# Mutating a minibinder against an acyl-CoA thioesterase

The target is an acyl-CoA thioesterase from Alphaproteobacteria.

Target sequence: MTSFTYRRPVFVSWGDCDPAGIVFNPRFFHMFDTNTWAMIAEVLGVAVPQINATYGLLGIALVDVKANFMKPAKFGDTIEIASRVKEFRRSSFVVEHKVTINGELAIEGEETRVWAMPRADDPDKMRAGEIPAEVIAKFS

Starting binder sequence: SDDPYDNYEFEKVKAVVKHKGKEYELYVWGYYYADDPDKDLLLLPFEAYFEDDDGNLIRINSYKKFKLKGETVKVTEDDLN

Co-folded model of the target and the binder:
């Protein structure tokens, strides 16, 4: 069976851009975050605001992010962000993002996320928790 | 496979940032190895930003380790991008 890939078209707005009309690169990290949560919501069948409560999570914590910016995106572009889970570990997973402009790869991104469970002893603390097997199975 | 993050704990901290003679406070998640007696804390990359009084977005270095003192980490100019 093929891995699930979530695809979202994104219109590049003026607010994403520098004065020359080129997207400010850190904006892509926000777009990746949006895609990650949207992908999870679609796969699990749970609206984004309800995911944490549904699975007893405090968060799906972003602990690492990297990107390779090969081609700029401009004001007025519609880009496509394709996201998939590249790897599941026990308590963490890796999300791969690929951004295309007119079918050409422009940006690659990778996020590492941790399944963060509450600690009973301190509401300001959480710990890495095991990703449920039934969650992993839905991404297959 | 073995997960390098299994031994991480996460703590919500107050980052007190000094930048151009002004002080900013932000509440962010940081993380460290559960067994680390020094609590050498890294800040989560997505949350390690603030806006200065001029409207500039300023990034706290997400590869810098900070000493947690109570619930607070101190961030100075040398810790900013």
């Amino acid at each position: 069976m093929t891995s699930f890939t979530y695809r979202r078209p994104v219109f590049v707005s003026w607010g994403d851009c520098d004065p020359a009309g080129i997207v400010f690169n850190p904006r892509f990290f926000h777009m990746f975050d949006t895609n990650t949560w949207a992908m999870i919501a679609e796969v699990l069948g749970v609206a984004v605001p309800q995911i944490n409560a549904t699975y007893g999570l405090l968060g799906i914590a972003l602990v690492d992010v990297k990107a390779n910016f090969m081609k700029p995106a401009k004001f007025g572009d519609t880009i496509e962000i394709a996201s998939r889970v590249k790897e599941f570990r026990r308590s963490s997973f890796v999300v791969e993002h690929k951004v295309t402009i007119n079918g050409e790869l422009a940006i690659e991104g990778e996020e590492t996320r941790v399944w963060a469970m509450p600690r009973a002893d301190d509401p300001d603390k959480m710990r890495a928790g095991e990703i449920p097997a039934e969650v992993i199975a839905k991404f297959s | 496979s073995d997960d390098p993050y299994d031994n991480y704990e996460f703590e919500k901290v107050k980052a007190v940032v000094k930048h151009k003679g002004k002080e900013y406070e932000l509440y962010v998640w940081g993380y460290y190895y559960a067994d680390d007696p020094d609590k050498d804390l890294l800040l989560l990359p997505f949350e390690a930003y603030f806006e200065d009084d001029d409207g500039n977005l300023i990034r706290i270095n997400s590869y810098k380790k900070f000493k947690l003192k109570g619930e607070t980490v101190k961030v100075t100019e040398d810790d900013l991008n």

All structures and changes in binding described here are computed predictions, not laboratory measurements.

## Ser1Arg/Glu71Arg

What happens when arginines replace the binder's Ser1 and Glu71, loop residues with no lasting hold on the target?

The calculation strongly favors this mutant, which becomes the current lead. Arg1 hydrogen-bonds to the target's Phe88 backbone and rests against its Arg89. Arg71 forms salt bridges with target Asp122 and Asp124, although Lys125 lies nearby. A positive charge plausibly suits that acidic pair, but neither mutation is tested alone.

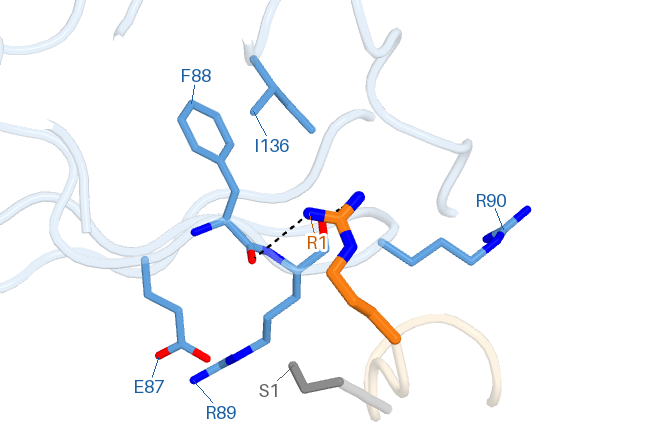
Ser1Arg near target Phe88, Arg89 and Arg90, with the old side chain gray, the new one orange and target residues blue. Throughout, dashed lines are the polar contacts of just the one model drawn; the text follows the consensus of the predictions, so the two can differ.

## Arg1Asp/Pro45Phe

Can aspartate replace Arg1, beside target Phe88 and Arg89, while phenylalanine replaces Pro45, a loop residue lying against target Leu62, Val63 and Val65?

The pair is predicted to destabilize the complex greatly. The binder shifts, and neither new residue keeps a consistent contact. Proline's rigid ring may be what fits this loop to the target strand.

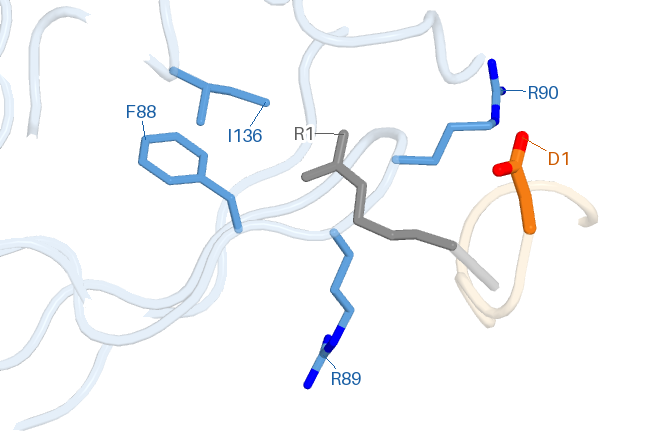
Arg1Asp near target Phe88, Arg89 and Arg90.

## Tyr8Val/Tyr63Pro

What if valine replaces Tyr8, a first-strand residue without a regular partner, and proline replaces Tyr63, which grazes target Asp64 and Val65 from a loop?

The calculation is essentially indifferent, and the current lead stays. Val8 gains a backbone hydrogen bond with target Ala128, while Pro63 disengages. Small gains and losses may cancel.

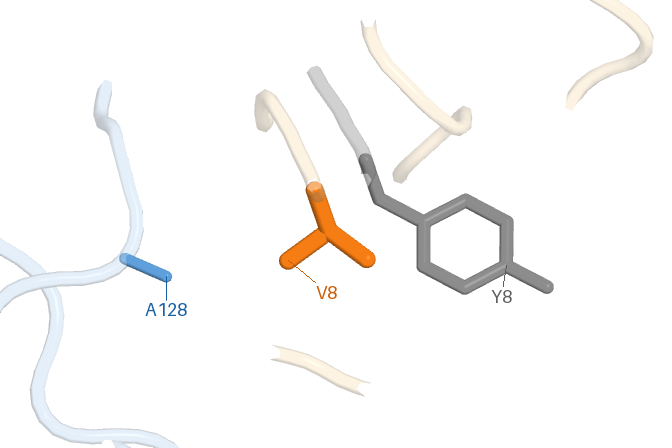
Tyr8Val beside target Ala128.

## Asp6Pro/Glu9Asp

The binder's loop residue Asp6 pairs with target Arg90 and hydrogen-bonds to Ser91, while its first-strand Glu9 pairs with target Arg119. How do proline and aspartate, respectively, fare?

They are strongly disfavored. Asp9 keeps its salt bridge, but Pro6 only brushes target Ser91 and Ala128. Losing the polar contacts of Asp6 is the likelier cause.

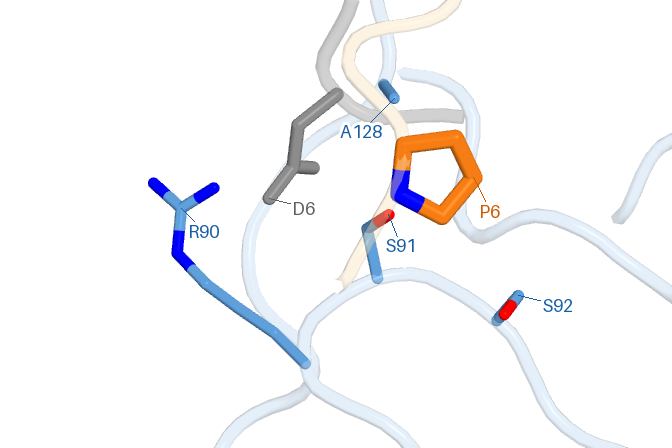
Asp6Pro with target Arg90, Ser91, Ser92 and Ala128.

## Arg1Ser/Phe46Asp

What follows if Arg1, next to target Phe88 and Arg89, returns to serine, and loop residue Phe46, against target Phe29, Leu62 and Val65, becomes aspartate?

The mutant is predicted to stabilize the complex and becomes the current lead. Ser1 only skims target Arg90. Asp46 still touches target Leu62 but sits near the like-charged Asp33. These contacts do not explain the gain, though Arg1 appears dispensable.

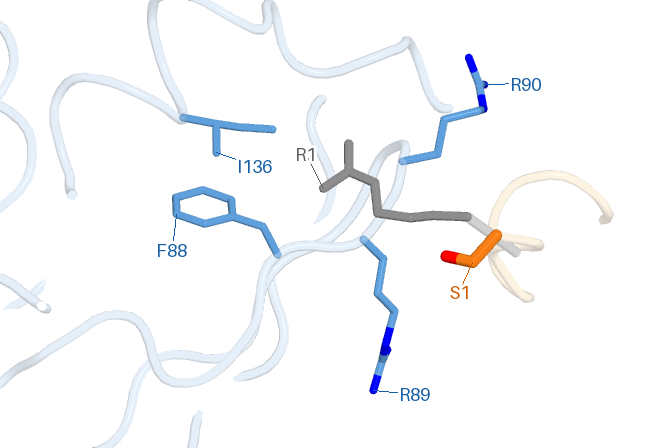
Arg1Ser near target Phe88, Arg89 and Arg90.

## Leu44Ile/Tyr63Phe

In the binder's loops, Leu44 leans on target Val63 and Tyr63 now hydrogen-bonds to the target's Val65 backbone. What do their close relatives isoleucine and phenylalanine do?

The calculation disfavors them heavily. Ile44 makes only glancing contact with target Ala61, Leu62 and Met126, and Phe63, lacking a hydroxyl, loses the hydrogen bond. Since an earlier mutant tolerates losing Tyr63, the altered branching at position 44 seems the more likely problem.

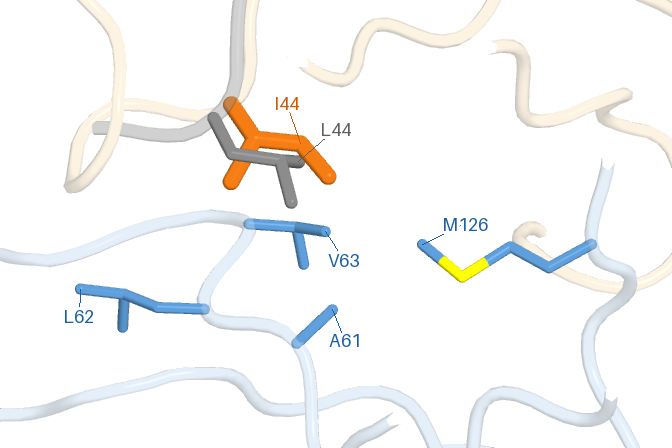
Leu44Ile with target Ala61, Leu62, Val63 and Met126.

## Tyr5Ile/Glu11Arg

How does the binder respond to isoleucine at loop residue Tyr5, which covers target Val63, Thr112 and Val114, and arginine at first-strand Glu11, alongside target Lys125?

A less stable complex is predicted. Ile5 keeps both target valines but trades Thr112 for Ser91 and Ser92. Arg11 puts a positive charge by target Lys125, and binder Glu9 loses its bridge to target Arg119. Repulsion and the missing aromatic ring could both contribute.

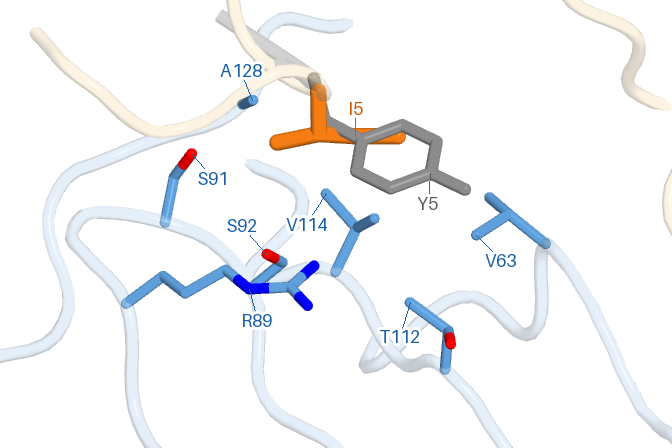
Tyr5Ile among target Val63, Ser91, Ser92, Thr112 and Val114.

## Glu11Asp/Lys12Ala

What comes of shortening two first-strand residues, Glu11 to aspartate beside target Lys125, and Lys12 to alanine where it lies against target Asp124 and bonds to its backbone?

This is predicted to be strongly destabilizing. Asp11 gains a salt bridge to target Lys125, but binder Glu9 loses its own to that lysine. Ala12 retains only the backbone bond. Side-chain reach may matter along this target loop.

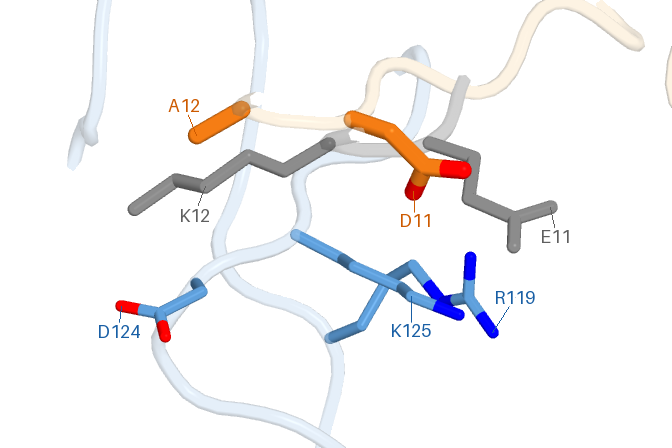
Glu11Asp/Lys12Ala with target Arg119, Asp124 and Lys125.

## Arg59Leu/Tyr63Lys

What if leucine replaces Arg59, a fourth-strand residue with no settled target contact, and lysine replaces Tyr63, which bonds to the target's Val65 backbone?

The calculation favors the pair, and both mutations join the current lead. Lys63 preserves the hydrogen bond and adds a salt bridge to target Asp64, while Leu59 remains unengaged. The new charge pair is the simplest explanation, though an indirect effect of Leu59 is possible.

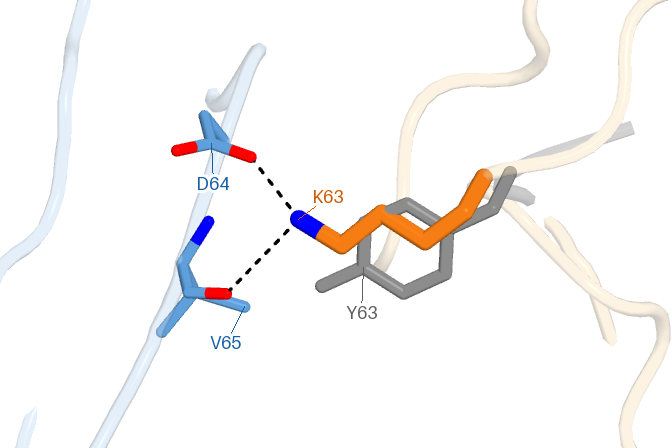
Tyr63Lys beside target Asp64 and Val65.

## Lys63Pro/Arg71Lys

The binder's Lys63 holds target Asp64 and Val65, and its Arg71 bridges target Asp122 and Asp124. How do proline at 63 and lysine at 71 compare?

They are disfavored by the calculation. Lys71 keeps both salt bridges, whereas Pro63 loses its partners. This supports a role for the charge pair with target Asp64, without isolating it.

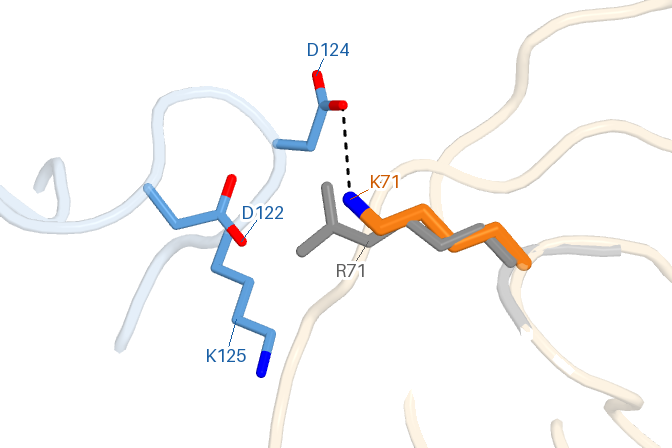
Arg71Lys with target Asp122, Asp124 and Lys125.

## Pro4Lys/Leu44Ala

What results from lysine at Pro4, a loop residue lacking a regular target partner, together with alanine at Leu44, next to target Val63?

The predicted destabilization is large. Lys4 finds no partner, and Ala44 leaves target Val63 and only grazes Leu62. As with isoleucine, leucine's fit seems to be lost, although removing Pro4 might also loosen its loop.

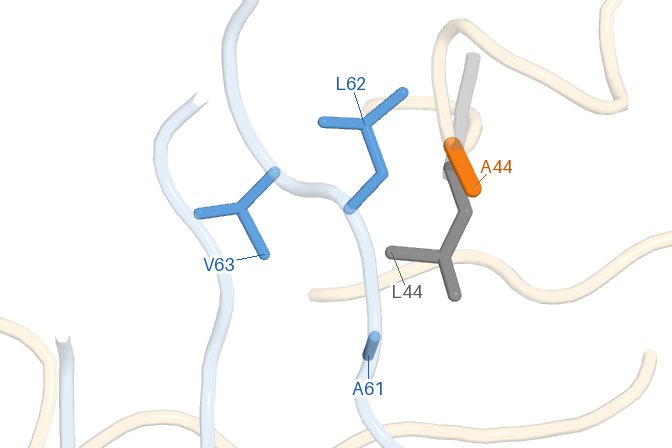
Leu44Ala with target Ala61, Leu62 and Val63.

## Asp3His/Tyr31His

The binder's loop residue Asp3 hydrogen-bonds to the backbone of target Arg90, Ser91 and Ser92 and to both serine hydroxyls. Its second-strand Tyr31 bonds to the target's Val63 backbone. Can histidine serve at both positions?

The mutant is strongly disfavored. His3 exchanges that network for a bond to target Arg89, and His31 touches target Val63 without bonding. A compact carboxylate probably suits this cluster of hydrogen-bond donors better than a ring does.

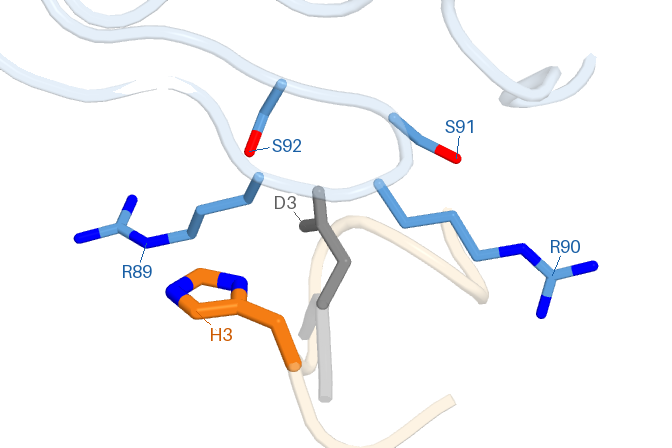
Asp3His with target Arg89, Arg90, Ser91 and Ser92.

## Asp3Tyr/Trp29Ser

What if tyrosine replaces Asp3 in that same network, while serine replaces second-strand Trp29, which spans target Leu58, Asp124, Lys125 and Met126?

The calculation strongly disfavors the combination. The binder cannot be placed reliably, so no new contacts can be described. Removing a polar anchor and a broad aromatic surface together may leave too little to position it.

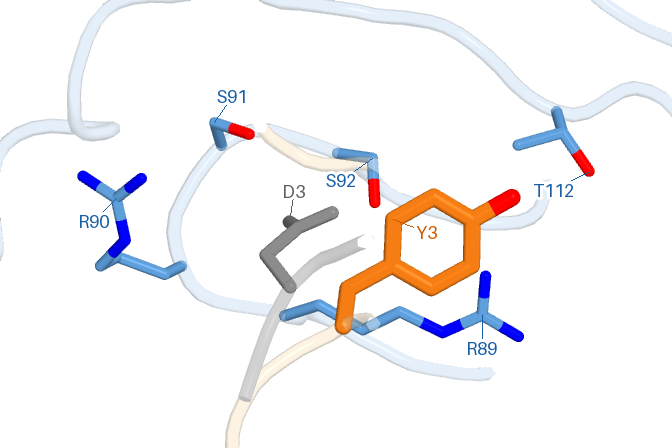
Asp3Tyr with target Arg89 through Ser92 and Thr112.

## Asp3Ala/Phe10Ala

How do alanines fare at Asp3, bonded to target Arg90 through Ser92, and at first-strand Phe10, nestled among target Val63, Val114 and Met126?

They are predicted to destabilize the complex severely. Ala3 disengages, although binder Asp2 picks up contacts with target Arg89 and Arg90. Ala10 keeps its contact and backbone bond with target Met126 but reaches neither valine. Both the polar and the hydrophobic losses probably count.

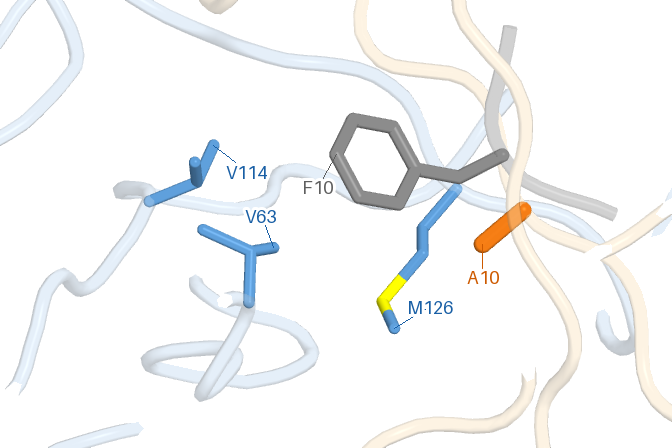
Phe10Ala with target Val63, Val114 and Met126.

## Trp29Phe/Pro45Trp

What about phenylalanine for Trp29, against target Leu58 and Asp124 through Met126, with tryptophan for Pro45, along target Leu62 through Val65?

This mutant is disfavored by the calculation. Phe29 keeps three partners but misses target Leu58. Trp45 retains proline's contacts and adds a backbone bond to target Leu62, while binder Lys63 loses its bond to target Val65. The shorter reach at 29 or a reshaped loop at 45 may outweigh the added bond.

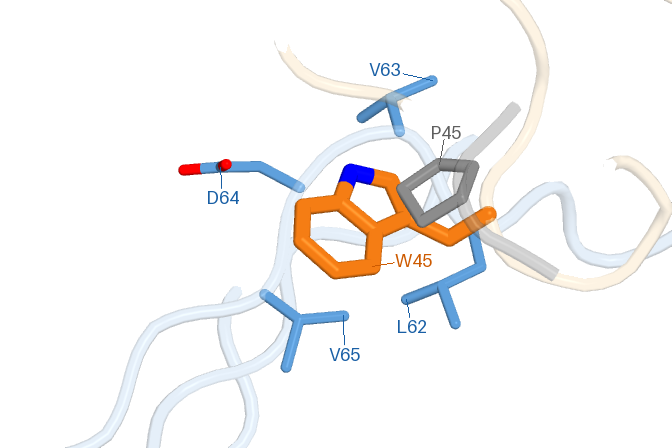
Pro45Trp along target Leu62, Val63, Asp64 and Val65.

## Trp29Leu/Pro45Phe

Starting from those same contacts, how does the binder do with leucine for Trp29 and phenylalanine for Pro45?

Here the complex is predicted to be far less stable than with the current lead. Leu29 touches only target Met126. Phe45 meets target Phe29, Leu62 and Val65 but gives up Val63 and Asp64. The pattern suggests that position 29 needs a large aromatic surface, though it never changes alone.

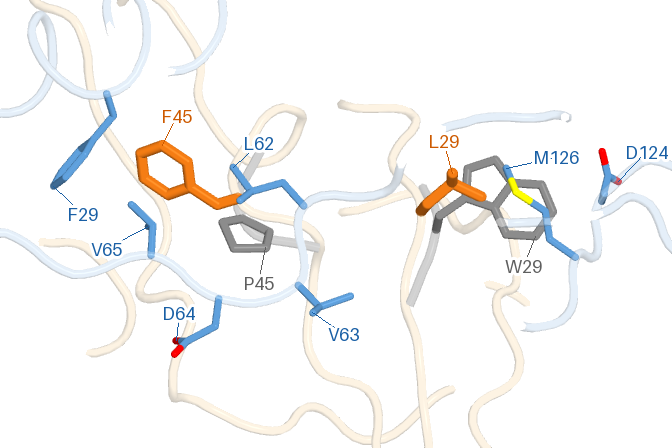
Trp29Leu/Pro45Phe with target Phe29, Leu62 through Val65, Asp124 and Met126.

## The overall best: Phe46Asp/Arg59Leu/Tyr63Lys/Glu71Arg

This design is strongly favored over the start, and its interface is predicted with confidence.

Final sequence: SDDPYDNYEFEKVKAVVKHKGKEYELYVWGYYYADDPDKDLLLLPDEAYFEDDDGNLILINSKKKFKLKGRTVKVTEDDLN

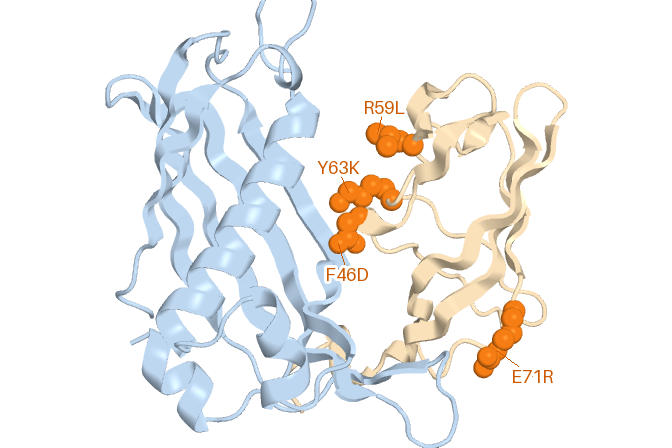
The whole final complex, with the target pale blue, the binder pale orange and side chains that differ from the start as orange spheres.

What does this target want from a binder?

Because the mutations come in pairs, individual roles are inferred. The predictions favor a hydrophobic center over target Val63, Val114 and Met126, built from the binder's aromatic Tyr5, Phe10, Trp29 and Tyr31, with Leu44 and Pro45 alongside. Backbone bonds from binder Phe10 and Lys12 to target Met126 and Asp124 align the first strand.

Around this center, they favor matched polar groups. Binder Asp3 and Asp6 engage the target's Arg90 to Ser92 segment, and binder Glu9 and Glu11 lie by target Lys125, with Glu9 also reaching Arg119. Positive side chains suit binder position 63, facing target Asp64, and position 71, facing target Asp122 and Asp124. Binder Asp46 belongs to the favored design without a clear structural reason.

The predictions argue against replacing the binder's Asp3 or Asp6, shrinking its central aromatics, reshaping Leu44 or Pro45, shortening Glu11 and Lys12 together, or placing a positive charge at position 11.